The binder covers a mostly helical surface of a GDSL family lipase from Alphaproteobacteria, where a cluster of acidic side chains lies beside a patch of nonpolar and small polar ones. All structures and binding outcomes here are computed predictions, and none comes from an assay.

Target sequence: MTELRVCFIGDSLVLGTGDDEFLGWPGRIIKNERKAGHDVTLYNTGIRGDTTLMIEARWRAEAEARLPTENPCALVFSFGCNDMAMQDGILRNAPEDAVASARRMISDAKDWLPTLWIGPPPVNDDDMPFSSAPGRYRFMSSSRNLQLSEMFEDVADELGVPYLDLFTPLASNPEWPKHYIPGDGVHPRSGGYDIIAEQIVGWDAWRKWFDG

Starting minibinder, 94 residues: NRHLEKIAKIAKLAPQNPEAAKKAKKMLFELMDEVEKDVENEKSKEAIKKMKKKAKKKPPSLLYIQYVLYLLLVIIFDSKEEGKKIAEELFGLI

The predicted pose of the binder on its target:
Amino acid sequence: MTELRVCFIGDSLVLGTGDDEFLGWPGRIIKNERKAGHDVTLYNTGIRGDTTLMIEARWRAEAEARLPTENPCALVFSFGCNDMAMQDGILRNAPEDAVASARRMISDAKDWLPTLWIGPPPVNDDDMPFSSAPGRYRFMSSSRNLQLSEMFEDVADELGVPYLDLFTPLASNPEWPKHYIPGDGVHPRSGGYDIIAEQIVGWDAWRKWFDG
Amino acid sequence: NRHLEKIAKIAKLAPQNPEAAKKAKKMLFELMDEVEKDVENEKSKEAIKKMKKKAKKKPPSLLYIQYVLYLLLVIIFDSKEEGKKIAEELFGLI
């Protein structure tokens, strides 16, 4: 039996946008570990629409408020999809700026607590643009998400932080695109969060926190 | 640059079907070996070695092959701007 308090940090995909069960993948993986008898706590700090730079500005204070020094704690990050969105004719963040922000954030995190990092998924390119509000259009791209994920993985290797390439298995799974919210282009429904959760529960770096 | 013909061949082959993508990935490894031998810069040689290690673990997907071709173009021309320009001309994505 493992005791652990986990803070999940990221964007709408960490939050679980589109999941009628209101668990997202963080709730699903934590539920899995609680069913196995572990005393695990979930703090979800995902914010819809946040880029890497926006998350960098807030994550440490939010995590510190939730994670006491007296208890075993850990951090799980996932972000990048919102950086690679074209809005008003420009990328919300240049890839180099997103990578620099991620390097600072993950370097800080790994020096503080056990840290895991999960990359951005593909999007439904055929349903672009994504619209979060009238007149606001974001053109996301699986190609740009792949580029960013590869750059993030290189940073994770440099820092010695485990990185899960979520893009590749989702892009190769014919069941994955069936779960996109129709007309949304970005967010899956509950079945898609099931698929994401399966990738993470089976990931050796996540297992190491609970199985030994 | 003498590598451009092979890059163009790979770019044309990779999108045709799954078997062509497998062949394109094999040609991509041959290309990475050739570029590694030709570049003088040790940092570029090391970058290509890392690319080969990583690519062995990835499936022969169109997007991944195009990404590696883009990285090779940046190395060959020693310029992100030129590499991106040529990649856009060859396969329209970046």

In the starting model, binder Lys54 in helix 3 forms salt bridges with target Glu150, Glu153 and Asp154, while binder Lys58 in the following loop pairs with Glu150, Glu153 and Asp165. The binder's Pro59, along with Leu63, Tyr64 and Tyr67 in helix 4, rests against the neighboring surface.

## Variant 1

R2K+S61A+L93N, all in loops, outperforms the starting design in silico and becomes the current lead. Binder Ala61 sits against target Ala171, whereas serine had no lasting contact. Position 2 stays off the interface, and position 93 still only grazes target Ser143.

Elsewhere, binder Pro59 gains contact with target Ser172, Tyr67 reaches Leu146, and Tyr64 trades Glu150 for Thr168. Binder Leu63 leaves target Ser143, and Lys80 loses its salt bridge to Glu96. A methyl group may suit the nonpolar Ala171 better than a hydroxyl does, but the substitutions' effects cannot be separated.

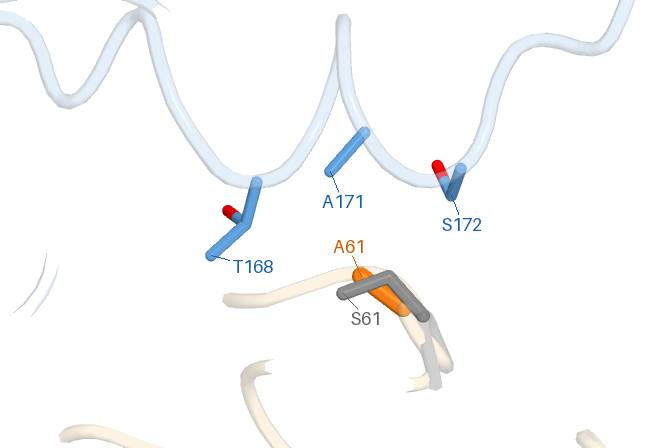
S61A near target Thr168, Ala171 and Ser172, with the old side chain gray, the new one orange and target residues blue. Throughout, dashed lines are the polar contacts of just the one model drawn; a bond that most other predictions lack is treated as absent in the text.

## Variant 2

K54F is predicted to be strongly deleterious. Besides its salt bridges, binder Lys54 donates a hydrogen bond to the backbone of target Glu150 and lies along Glu153. Phenylalanine offers neither charge nor a donor, which probably explains why the binder can no longer be placed reliably.

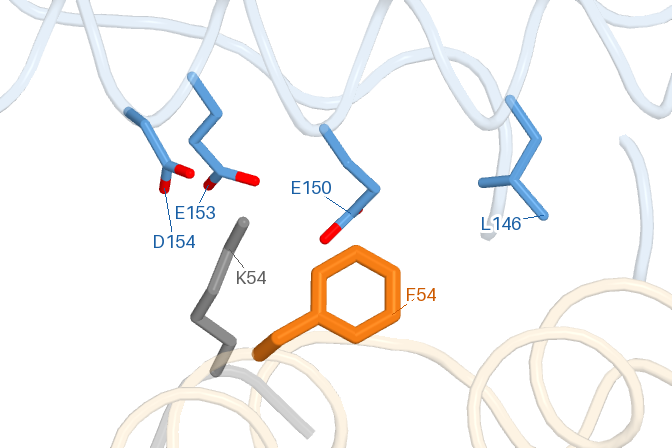
K54F overlaid on the lead's pose, near target Glu150, Glu153 and Asp154.

## Variant 3

I94S underperforms the current lead in silico. The binder's C-terminal isoleucine only brushes target Ser143, yet a small polar serine there leaves the binding mode uncertain. So faint a contact does not explain the loss.

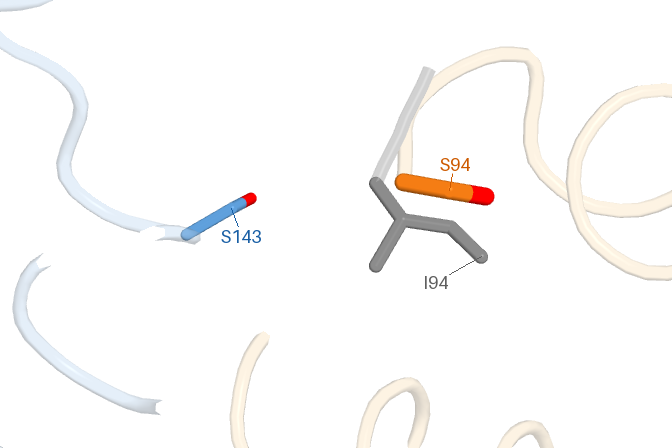
I94S beside target Ser143.

## Variant 4

With K54S+A61M+Y64W, the modelled interaction gets much weaker, and no dependable pose emerges. Serine removes the charge facing the acidic cluster, while larger side chains replace binder Ala61 and Tyr64, which meet target Ala171 and Thr168 respectively. Both lost salt bridges and crowding could contribute.

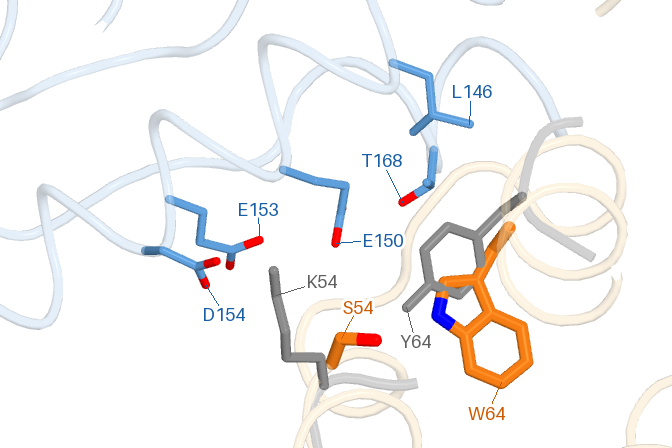
K54S and Y64W overlaid on the lead's pose, with target Leu146, Glu150, Glu153, Asp154 and Thr168.

## Variant 5

A21R is computed to be favorable and is carried forward. Neither alanine nor arginine at this helix 2 position keeps contact with the target. Binder Lys54 loses its salt bridge to target Glu153, though it still lies against that residue. The contacts do not account for the gain.

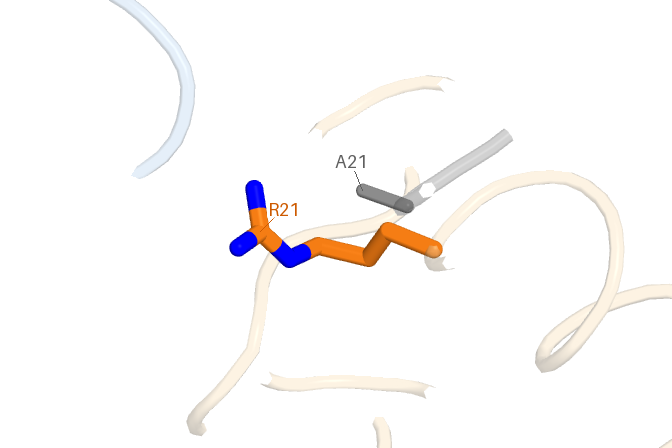
A21R, with no target residue close enough to draw.

## Variant 6

K54Y+L63F+N93M falls far below the current lead in silico. Tyrosine cannot keep the lysine's salt bridges to target Glu150 and Asp154, and phenylalanine adds bulk where binder Leu63 fits against target Ser142 and Phe167. Binder Asn93 is peripheral, only skimming Ser143. The pose becomes uncertain, and the lost charge may be enough to explain it.

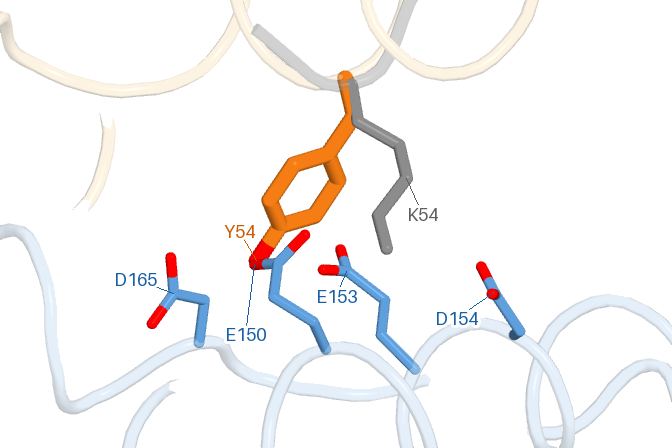
K54Y overlaid on the lead's pose, among target Glu150, Glu153, Asp154 and Asp165.

## Variant 7

P60R+A61Y+Y64F is computed to be highly unfavorable. In the lead, binder Pro60 lightly meets target Ser172, Ala61 nestles against Thr168 and Ala171, and Tyr64 leans on Thr168. The variant, which has no clear placement, gives up a rigid loop residue, a small side chain and a hydroxyl together, so the cause is unresolved.

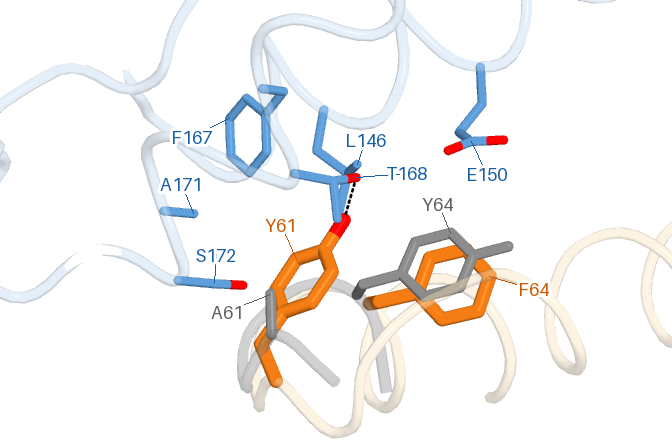
A61Y and Y64F with target Leu146, Glu150, Thr168, Ala171 and Ser172.

## Variant 8

The modelled interaction weakens sharply with A55V+P59G+A61D, leaving the complex poorly defined. Binder Ala55 in helix 3 has no stable target contact, but the Pro59 ring rests on target Thr168 and Ser172. Glycine removes that ring and may loosen the loop, while aspartate would bring a charge up against the methyl group of target Ala171.

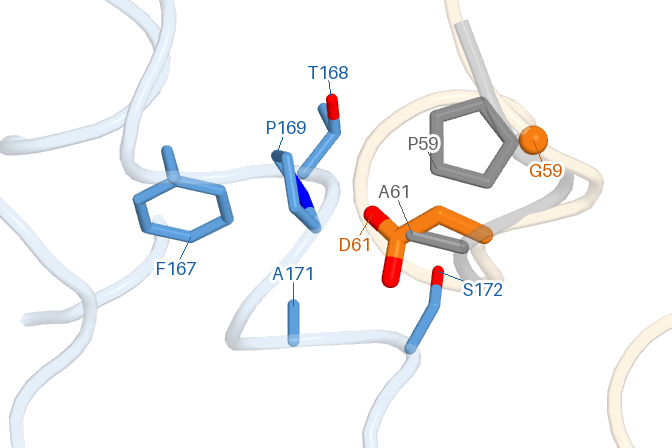
A61D and P59G overlaid on the lead's pose, near target Thr168, Pro169, Ala171 and Ser172.

## Variant 9

Y64A alone is predicted to be severely deleterious. Alanine removes the helix 4 aromatic ring that covers target Thr168, and the binder finds no convincing position. The tyrosine's broad packing surface appears important, although this variant does not separate the ring from its hydroxyl.

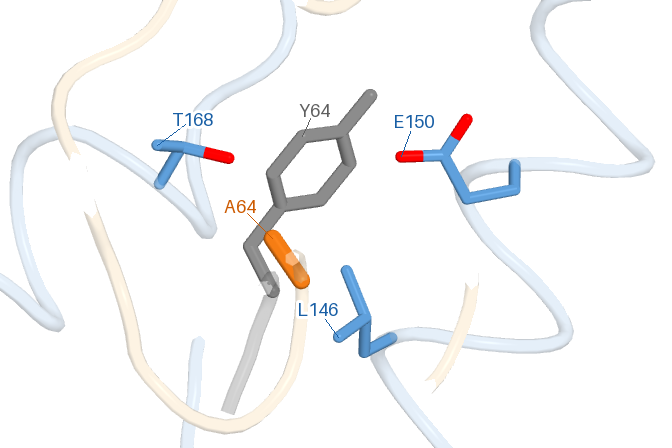
Y64A near target Leu146, Glu150 and Thr168.

## Variant 10

K54I+Y67R underperforms by a wide margin in silico. Isoleucine cannot pair with the target's acids, and arginine replaces a ring that spans target Leu146, Gln147 and Glu150. No reliable pose remains, suggesting that a positive charge at binder position 67 cannot make up for the combined losses.

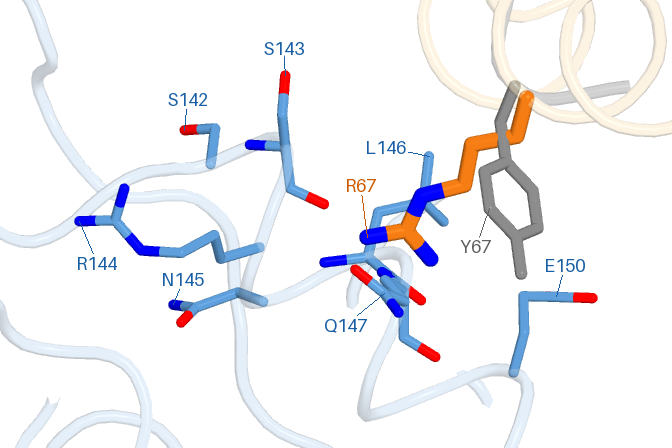
Y67R overlaid on the lead's pose, near target Ser143, Leu146, Gln147 and Glu150.

## Variant 11

K58P+Y64H makes the modelled interaction far weaker. Binder Lys58 bridges target Glu150, Glu153 and Asp165 and, like Tyr64, lies against Thr168. Proline removes the charge and restricts the loop backbone, while histidine offers a smaller, more polar ring. Either could explain why the pose is unresolved.

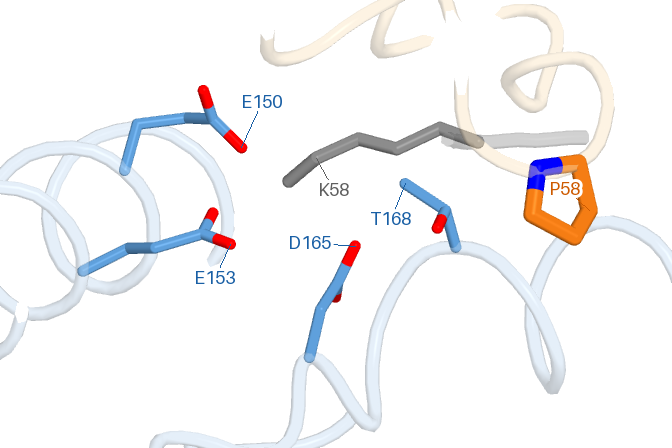
K58P overlaid on the lead's pose, with target Glu150, Glu153, Asp165 and Thr168.

## Variant 12

On its own, A61Y is computed to be strongly unfavorable, with no trustworthy placement. The space beside target Thr168 and Ala171 seems to admit a methyl group but not a large ring. This substitution could therefore have been sufficient for the loss in variant 7.

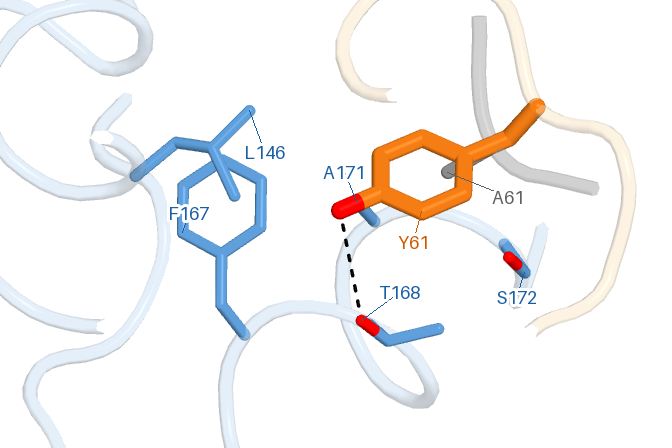
A61Y beside target Phe167, Thr168, Ala171 and Ser172.

## Variant 13

K54H greatly underperforms the current lead in silico. Histidine can form hydrogen bonds, but it is shorter than lysine and mostly uncharged at neutral pH. The pose is again uncertain, suggesting that target Glu150 and Asp154 call for reach and positive charge beyond simple polarity.

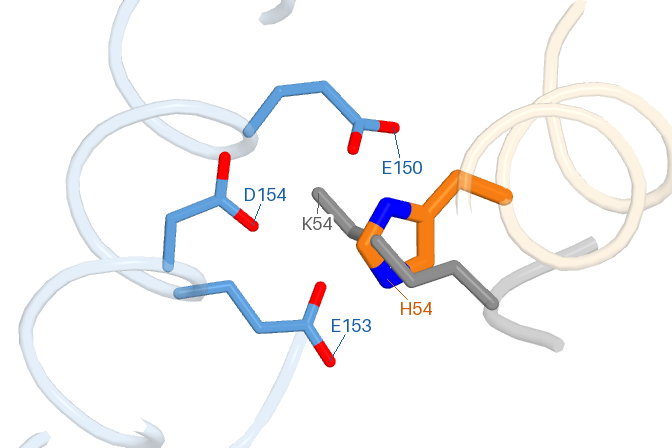
K54H near target Glu150, Glu153 and Asp154.

## Variant 14

K25Y+K50R is predicted to be highly beneficial and becomes the current lead. Binder position 25 in helix 2 has no persistent target contact before or after. In helix 3, Lys50 had a salt bridge to target Asp154 that Arg50 does not keep. The contacts leave the gain unexplained, and neither substitution can be credited alone.

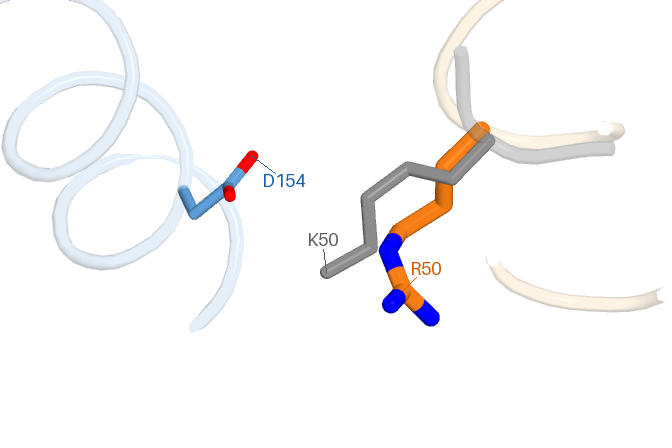
K50R with target Asp154.

## Variant 15

With K2P+Y25K+A61P, the modelled interaction is much weaker and its geometry unclear. In the lead, binder Ala61 touches target Thr168 and makes a backbone hydrogen bond to Ser172. Proline lacks an amide hydrogen and could disrupt that arrangement. Positions 2 and 25 lie off the interface, but Y25K undoes part of the previous change and may also matter.

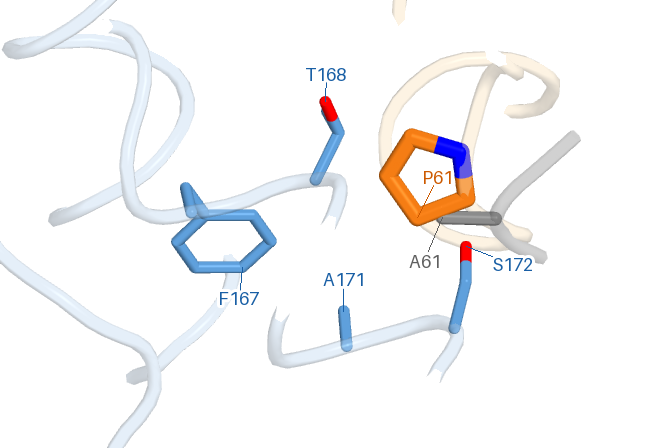
A61P overlaid on the lead's pose, near target Thr168, Ala171 and Ser172.

## Variant 16

K54E+P59K+A61R is computed to be very unfavorable. Glutamate probably repels the target's acidic cluster, while long, charged side chains replace the compact loop residues that fit against target Thr168 and Ser172. With both regions altered, the binder has no well-defined position.

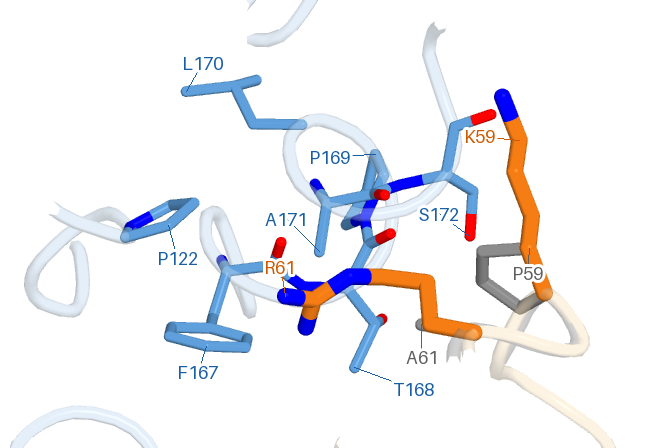
A61R and P59K overlaid on the lead's pose, near target Thr168, Pro169, Ala171 and Ser172.

## Variant 17

K54Y+I94H is predicted to be strongly deleterious, and the binding mode is uncertain. An uncharged ring again replaces the lysine paired with target Glu150 and Asp154, and histidine replaces the isoleucine that skims Ser143. Single substitutions have shown both binder positions to be sensitive, so both may contribute.

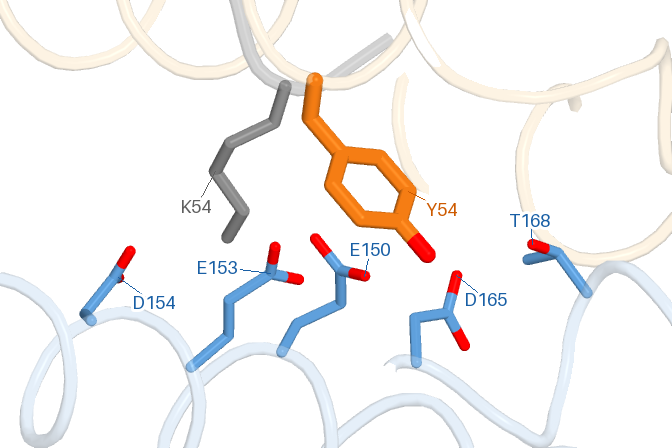
K54Y overlaid on the lead's pose, with target Glu150, Glu153, Asp154, Asp165 and Thr168.

## Variant 18

K54R+K58R+Y64E underperforms heavily in silico, and the binder adopts a different pose. Binder Arg54 now rests on target Ile90, which Arg58 grazes. Binder Glu64 contacts target Met86, Gly89 and Ile90 and hydrogen-bonds to the backbone of Leu91.

In the lead, Tyr64 covers target Leu146, Glu150 and Thr168, so glutamate there plausibly costs packing and repels Glu150. Whether the arginines alone would be tolerated is untested.

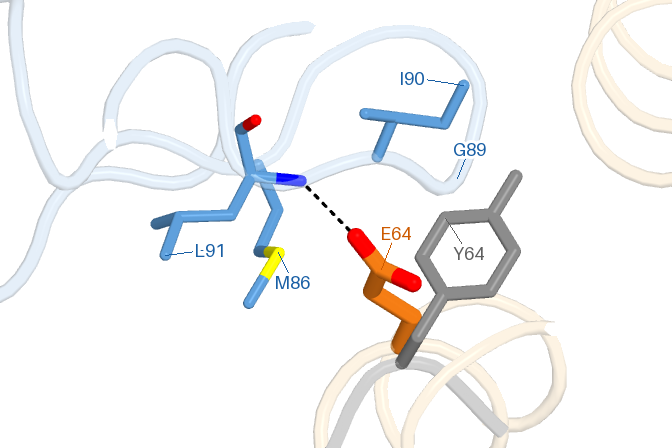
Y64E near target Met86, Gly89, Ile90 and Leu91, with the previous binder overlaid on the new pose.

## Final design

The best design is variant 14, which carries R2K+A21R+K25Y+K50R+S61A+L93N. It far outperforms the start in silico, and its interface is predicted with confidence.

Final sequence: NKHLEKIAKIAKLAPQNPEARKKAYKMLFELMDEVEKDVENEKSKEAIKRMKKKAKKKPPALLYIQYVLYLLLVIIFDSKEEGKKIAEELFGNI

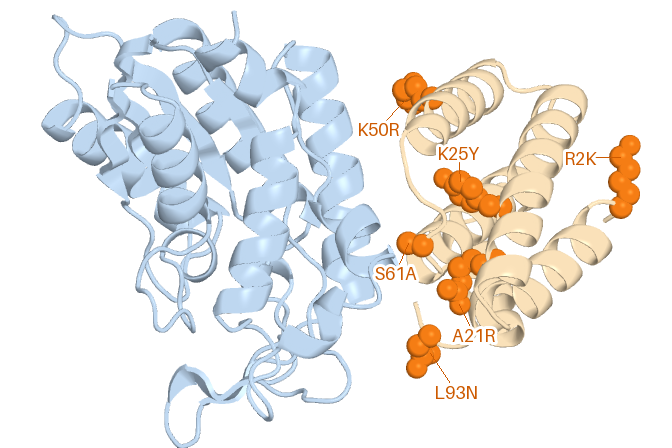
The final complex, with the target pale blue, the binder pale orange and side chains that differ from the start as orange spheres.

## What the predictions favor

The predictions favor long, positively charged side chains facing the target's acids: binder Lys54 at Glu150 and Asp154, and Lys58 at Glu150, Glu153 and Asp165. Beside them, they favor a compact loop, with Pro59 and a small residue such as Ala61 against target Thr168 and Ser172. Helix 4 supplies nonpolar and aromatic packing, with Leu63 on target Ser142 and Phe167, Tyr64 on Leu146, Glu150 and Thr168, and Tyr67 on Leu146, Gln147 and Glu150.

Single substitutions support the preferences at binder positions 54, 61 and 64, while the others rest on contacts and combined changes. The predicted gains come from variants that keep this core nearly intact and mostly alter positions outside it. The changes to avoid are an uncharged or acidic residue at 54, bulk at 61, loss of the aromatic side chain at 64 and, less severely, serine in place of the terminal Ile94.